The binder covers a surface of a DUF421 domain-containing protein from a Clostridiaceae bacterium where an exposed strand edge runs beside a helix. Hydrophobic side chains lie between the two, with polar and charged residues around the rim.

Target sequence: MNLERDVDRWVLQELVTYYFGLGSENMEFNVSTDHCGNLTIHASGKIPFIDELPLDELRRSLNNGRAAEVELYYGQLAEVQQGEVNLQLLGDLIDWGKVTIANDVLYISVFRNNNL

Starting minibinder, 68 residues: NPPPFPMTKLPEIVEDEDTGILYAKIRVRVENLDDGTVDYYDALLEVEKVDGKYRVNLSPFDLLDPIQ

Structure prediction before any mutation:
């Protein structure tokens, strides 16, 4: 079964939760993984009121680099932040990401590279 | 730009008949880069209707078997 690593499932969960929390339609999630722990997720979805999204903040959230303590305590941190619609925990689990908008569609790509 | 797939046009909300717990079903495509296999899953997000809107409750993220 793919996605056996807990962190890979957590990254996917944060993305899916974000799009659902925004009321997205036409959602699509494409996950690529390997045995070395490399992870890429390409997400897309039509967002109502897409012009209200804080794009600069979203890009910053996805590009602050990993936080090892977040991986260690993810369950507790996610429970405390339950109901929030943001990318803060996601950003701490990945190496970098991209955010683009075309028409009403929000595209997010996240990358976690574990070349060990 | 048509999305490649899988796509969730509008998340289906389903109820566990025994517990009454609600879930949003969202399709996910997973590729294993080691051998190129592709599987499709339904991700189940536990949700709760609060003031007429659905909110995601934190729960273990569950992927159902491929539905090919």
């Amino acid at each position: 079964m793919n996605l056996e690593r807990d962190v890979d499932r957590w990254v996917l969960q944060e993305l899916v939760t974000y799009y659902f929390g925004l009321g997205s339609e036409n959602m699509e999630f494409n996950v690529s993984t390997d045995h070395c722990g490399n992870l890429t997720i390409h997400a897309s979805g039509k967002i109502p009121f897409i012009d209200e999204l804080p794009l600069d903040e979203l890009r910053r959230s996805l590009n602050n680099g990993r936080a090892a303590e977040v991986e260690l305590y993810y369950g507790q941190l996610a429970e405390v932040q339950q109901g929030e619609v943001n990318l803060q925990l996601l950003g701490d689990l990945i190496d970098w990401g991209k955010v683009t908008i075309a028409n009403d569609v929000l595209y997010i790509s996240v990358f976690r590279n574990n070349n060990l | 730009n048509p999305p490649p797939f899988p796509m969730t046009k509008l998340p289906e909300i389903v109820e566990d008949e025994d517990t009454g717990i609600l879930y949003a079903k969202i399709r996910v495509r997973v590729e294993n880069l080691d051998d190129g296999t592709v599987d499709y899953y339904d991700a189940l997000l536990e949700v709760e209707k609060v003031d007429g809107k659905y909110r995601v409750n934190l729960s273990p993220f569950d992927l159902l078997d491929p539905i090919q």

Binder T8, K9, R29, E31 and L33 form backbone hydrogen bonds along the target strand between N26 and T33. Binder P11, A24, I26, L45, V47, Y54 and V56 surround target F20, while binder V28 rests against target L12 and F29.

All structures and binding outcomes here come from a model, not from measurement. Each candidate is compared with the parent sequence, the best design up to that point.

The first candidate, P11V/L63I, is predicted to diminish binding. Valine keeps the proline's contacts with target F20 and M27 and adds E25, while isoleucine reaches target R9 as well as L3. Binder V47, however, loses touch with F20. Extra contacts need not mean a better fit, and the proline may help by holding its loop in shape.

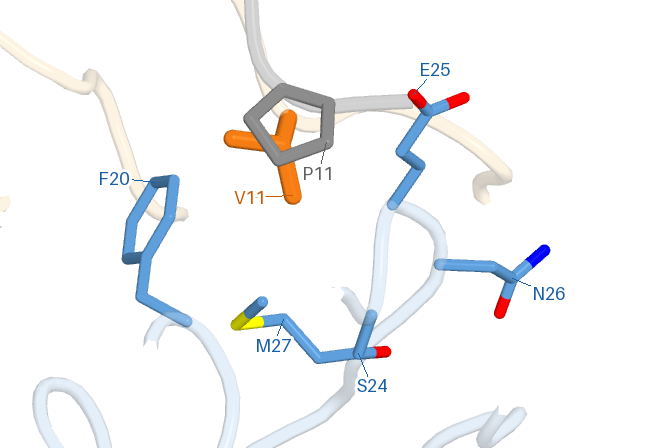
P11V beside target F20, E25 and M27, with the old side chain in gray, the new one in orange and target residues in blue. Throughout, dashed lines are the polar contacts of just the one model drawn; the text counts only contacts that most of the models share.

L58R/L63V is predicted to stabilize the complex and becomes the parent sequence. In its binder loop, L58 lay against target A78, E79 and Q82. Arginine keeps A78 and Q82, adds Q81, forms a salt bridge with E14 and hydrogen-bonds to the backbone of E84. Since V63 gives up the contact with target L3, the likelier source of the gain is the long, positive side chain at this acidic rim.

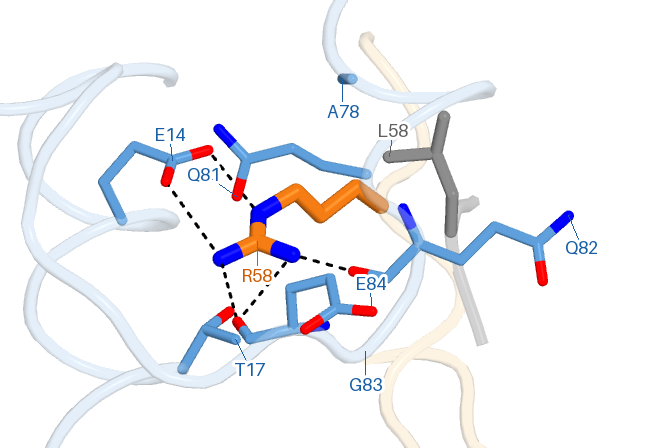
L58R with target E14, A78, Q81, Q82 and E84.

With V30F/R58H, the change is predicted to be damaging. Phenylalanine on the binder's second strand touches the same target residues as valine, L3 and V31. Histidine hydrogen-bonds to target E14 but loses the salt bridge and the contacts with Q81 and Q82. Being shorter and mostly uncharged, it is probably an incomplete replacement for arginine.

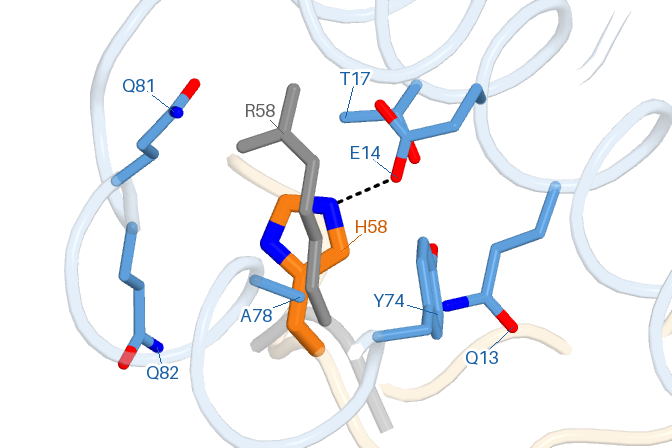
R58H with target E14, T17, A78 and Q82.

The pair L33M/D62S is predicted to be tolerated, without a gain, so the parent sequence stays. Methionine reproduces leucine's contacts with target S32 and T33, including the backbone hydrogen bond to T33. Serine only grazes target R9 and Q13, where aspartate leaned on Q13, suggesting that this contact contributes little.

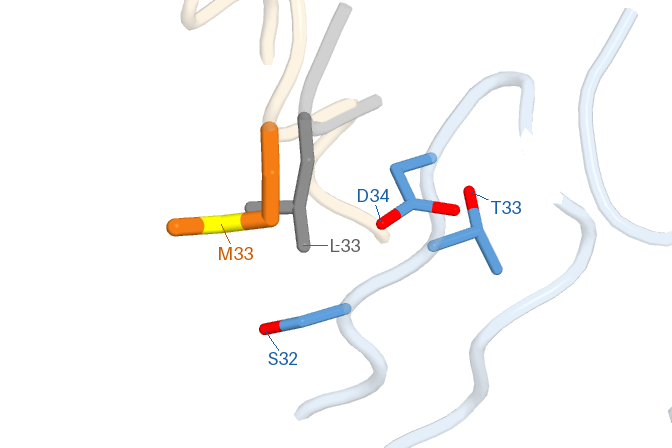
L33M beside target S32, T33 and D34.

P11V/R55K is predicted to destabilize the complex. V11 gains a backbone hydrogen bond to target E25, but binder T8 loses its bond to N26 and binder M7 leaves N26 and E28. Position 55 had only a glancing contact to lose. Both candidates containing P11V fare worse, which points toward the loss of proline without isolating it.

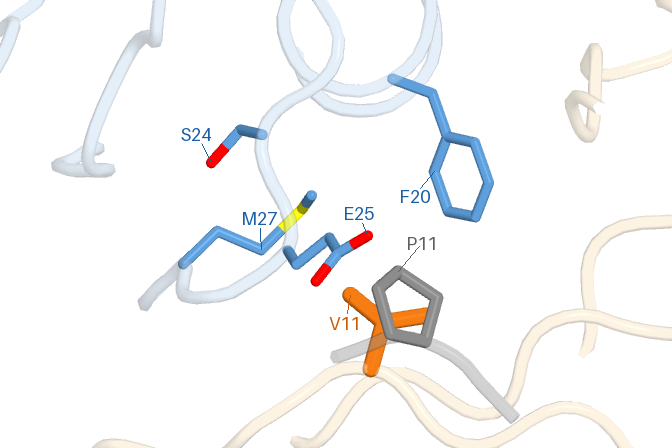
P11V with target F20, S24, E25 and M27.

The candidate M7R/F61Y is predicted to boost binding, and both substitutions are carried forward. Methionine simply lay against target N26 and E28. Arginine forms a salt bridge with E28 and hydrogen-bonds to S44 and the backbone of N26, a good chemical match for this polar patch. Neither aromatic residue at binder position 61 holds a steady target contact here, so R7 probably accounts for the improvement.

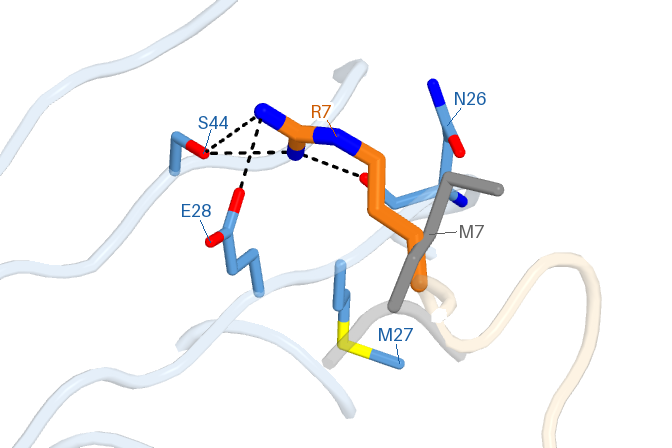
M7R with target N26, M27, E28 and S44.

Together, R7K/L64G are predicted to diminish binding. Lysine retains the charge but merely brushes target N26, losing arginine's salt bridge and hydrogen bonds. Glycine removes the side chain that covered target L3 and L12, and may also loosen the binder's fifth strand. Either loss could explain the result.

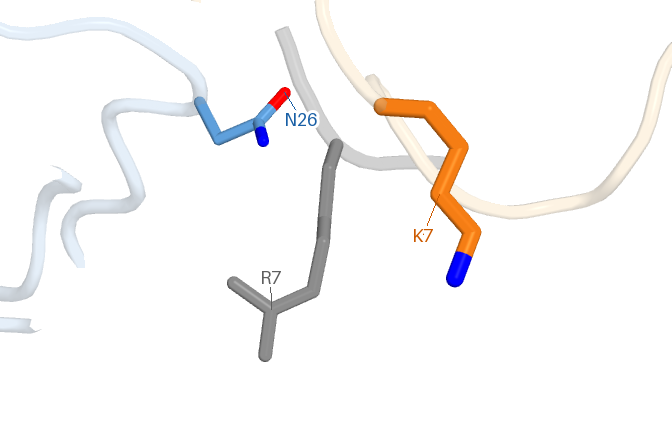
R7K near target N26, with the old binder superimposed on the new pose.

V56P/Y61M is predicted to be advantageous and gives the next parent sequence. Proline keeps valine's contacts with target T17 and F20. Where tyrosine had no lasting contact, methionine settles against L12, Q13 and V16 on the target helix, and its backbone hydrogen-bonds to Q13. A flexible hydrophobic chain appears to suit this surface, though the proline may also help by positioning the loop that follows it.

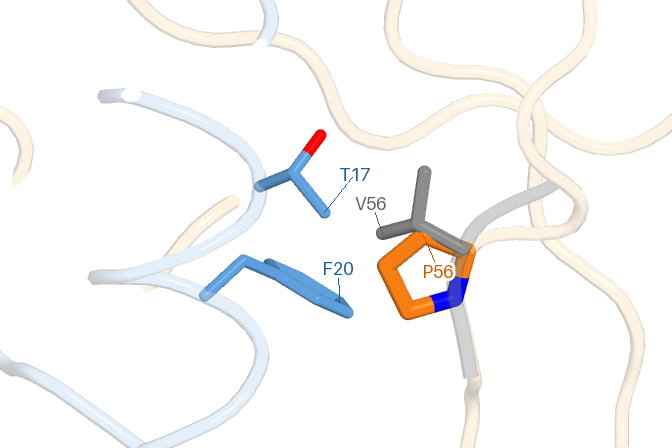
V56P against target T17 and F20.

K9E/V28D is predicted to destabilize the complex severely. No reliable bound arrangement emerges, so only the former contacts offer clues. K9 bonded to target N26 through its backbone, whereas V28 sat against hydrophobic L12 and F29. Burying a carboxylate there is the likelier problem, although both substitutions also add negative charge against an acidic target.

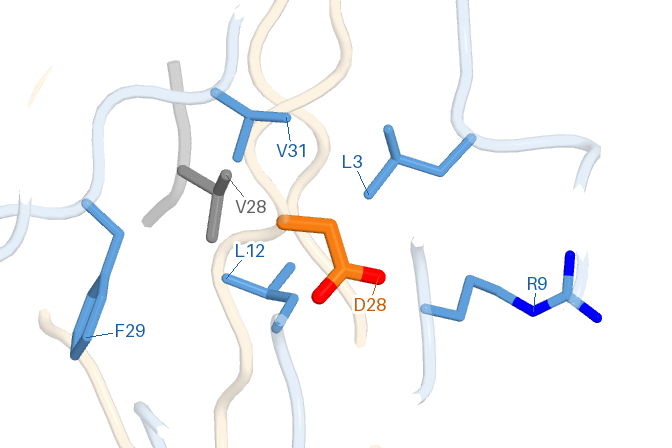
V28D near target L3, L12, F29 and V31, with the variant placed on the earlier design's pose.

For R58L/M61F, the effect is predicted to be strongly damaging. Phenylalanine preserves methionine's contacts with target L12, Q13 and V16. Leucine touches only target Q82, giving up A78, Q81 and the salt bridge to E14. This contrast suggests that removing the arginine causes much of the harm.

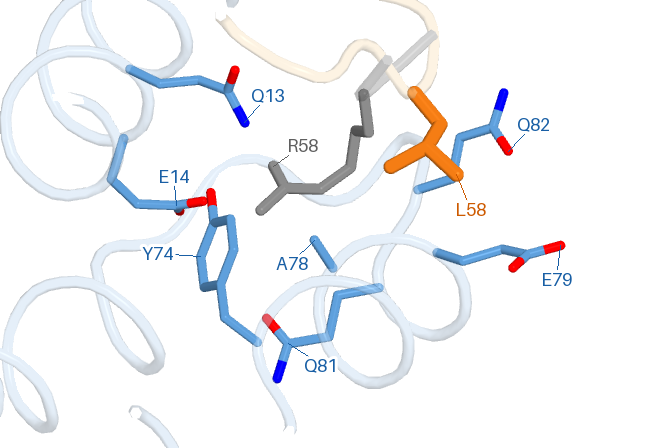
R58L with target E14, A78, Q81 and Q82.

At the same positions, R58V/M61N is predicted to diminish binding sharply. Valine contacts target Q13 and cannot pair with the charge of E14, while the small, polar asparagine has no steady hold on the helix. The binder loop thus loses both its salt bridge and its hydrophobic contact, and a new hydrogen bond from binder N57 to target Q82 apparently cannot compensate.

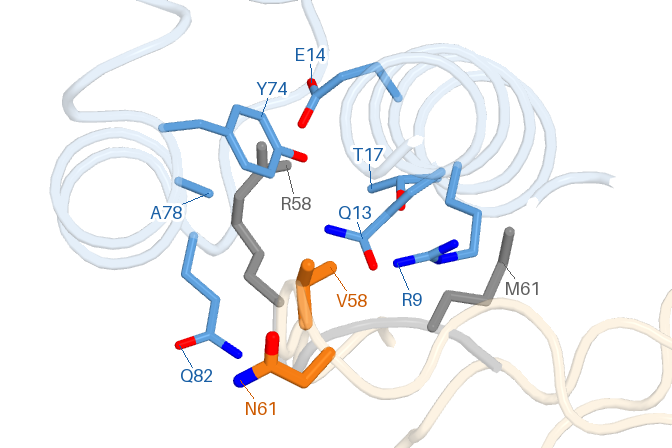
R58V/M61N with target Q13, E14, A78 and Q82.

The substitutions T8N/P11M are predicted to destabilize the complex. T8 made backbone hydrogen bonds with target N26 and M27, and P11 rested on F20 and M27. Neither replacement stays in contact, and binder K9 also loses its bond to N26. This again fits the idea that the loop needs a particular shape to meet the target strand.

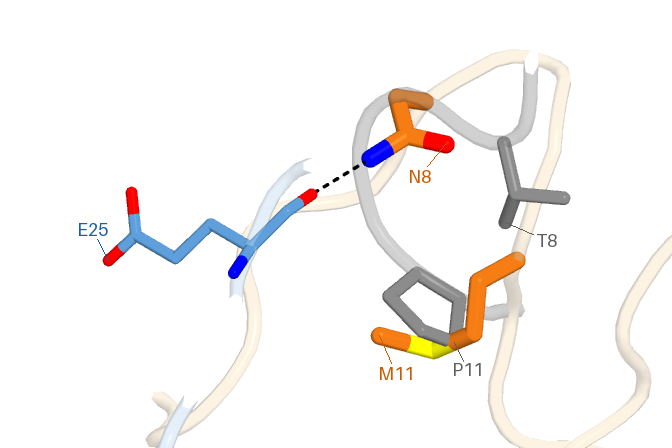
T8N/P11M near target E25, with the old binder superimposed on the new pose.

D34N/R58Q is predicted to be highly damaging, and the binder cannot be placed with confidence. Binder D34 had hydrogen-bonded to target H35 while sitting close to the like charge of target D34, a repulsion that asparagine should relieve. Glutamine, however, cannot reproduce the salt bridge from R58 to target E14. That loss is a plausible cause, though there are no new contacts to confirm it.

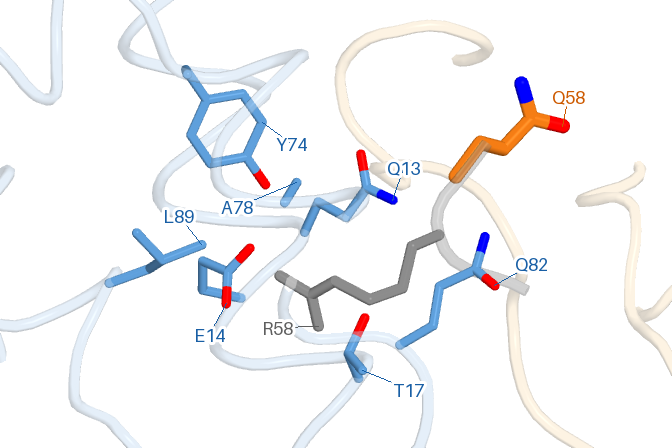
R58Q near target E14, A78 and Q82, with the variant placed on the earlier design's pose.

T8E/R29F is predicted to leave binding about the same and is not adopted. Glutamate keeps the backbone bond to target N26 but not the one to M27. The new phenylalanine retains arginine's backbone bonds to target F29 and V31 and lies over E28 as well as N30. Strand pairing uses the main chain, which may explain why such a different side chain is accepted.

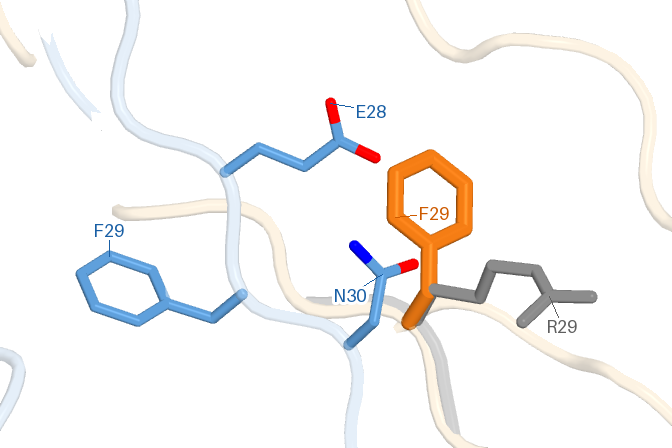
Binder R29F opposite target E28, F29 and N30.

On the binder's second strand, V30W/E31D is predicted to diminish binding. Valine touched target L3, and tryptophan extends to N2, V31 and T33 too. Aspartate keeps the backbone bonds to target V31 and T33. Further along, however, binder D34 loses its hydrogen bonds to target H35, so the bulky ring may be displacing the adjoining loop.

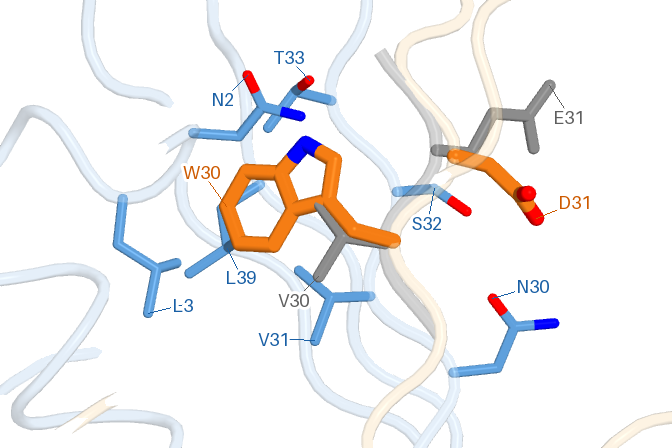
V30W/E31D with target N2, L3, V31, S32 and T33.

The combination L45F/Y54M is predicted to destabilize the complex. On the binder's third strand, leucine touched target V16 and F20, whereas phenylalanine meets L12, Q13 and V16. Methionine still reaches F20, as tyrosine did, but binder V47 no longer does, and binder S59 and M61 each lose a contact with Q13. The larger residue at position 45 may crowd its neighbours along the target helix.

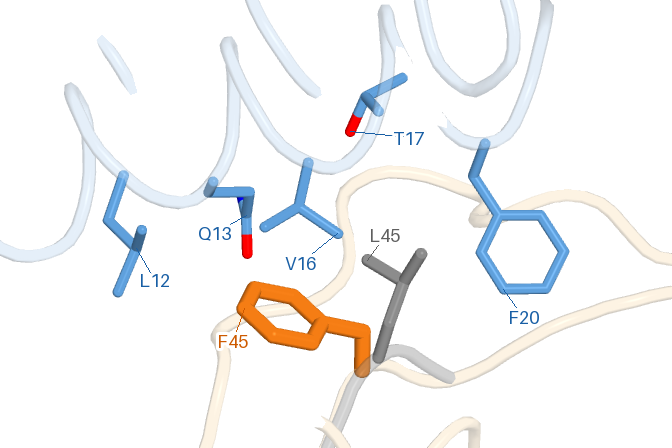
L45F against target L12, Q13, V16 and F20.

D34E/S59R is predicted to be tolerated but brings no advantage, so the parent sequence is retained. Glutamate avoids the nearby charge of target D34 and still touches H35, but gives up the hydrogen bonds there, effects that may cancel. Arginine at position 59 makes only the backbone bond to target Q13 that serine already provided.

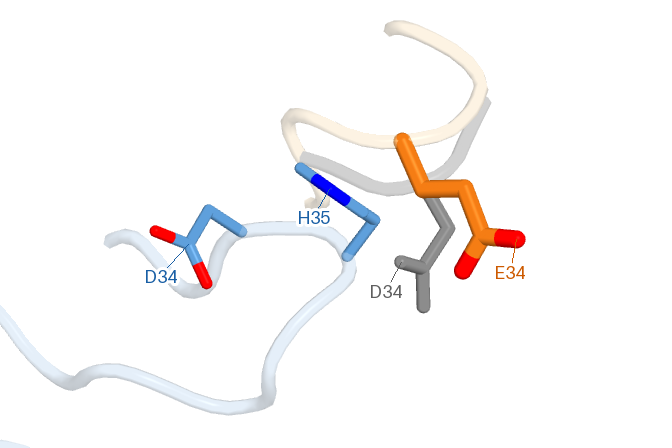
Binder D34E beside target D34 and H35.

R29E/N32S is predicted to be neutral and is not carried forward. Despite the charge reversal, binder position 29 keeps its backbone bonds to target F29 and V31 and its contact with N30. Serine, like the asparagine before it, hardly reaches target T33. Neither side chain seems to decide much.

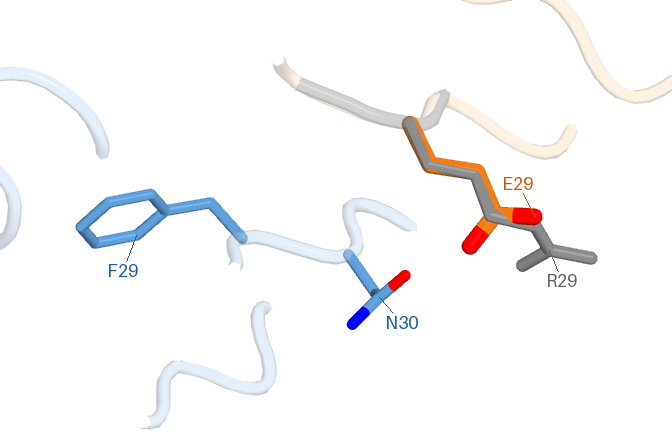
R29E opposite target F29 and N30.

The best design overall is the one produced by V56P/Y61M. It differs from the start by M7R/V56P/L58R/F61M/L63V, which together are predicted to boost binding greatly, and its interface is modelled with confidence.

Final sequence: NPPPFPRTKLPEIVEDEDTGILYAKIRVRVENLDDGTVDYYDALLEVEKVDGKYRPNRSPMDVLDPIQ

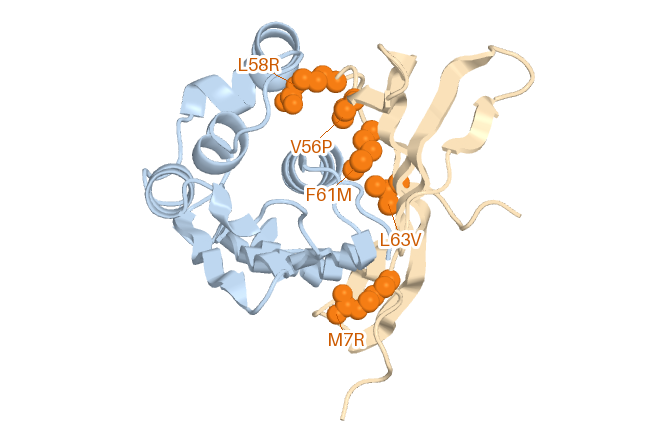
The whole final complex, with the target in pale blue, the binder in pale orange and the side chains that differ from the start as orange spheres.

Against this target, the predictions favor a binder that pairs its backbone with the strand from N26 to T33, covers the hydrophobic surface alongside, and meets the acidic rim with arginines. Binder positions 8, 9, 29, 31 and 33 supply the pairing. R58 reaches target E14 and R7 reaches target E28, and every candidate that replaces either is predicted to bind less well. For the hydrophobic surface, the favored residues are P11, L45, V47, Y54 and P56 around target F20, V28 against L12 and F29, and a flexible M61 against L12 and V16.

The predictions disfavor a charge at binder position 28, bulky aromatics at 30 or 45, a small polar residue at 61, glycine at 64 and the loss of proline at 11. Position 29 accepts very different side chains, and the substitutions tried at 32, 33, 59 and 62 appear to matter little. Because substitutions always come in pairs here, each of these preferences is an inference from contacts and recurring patterns.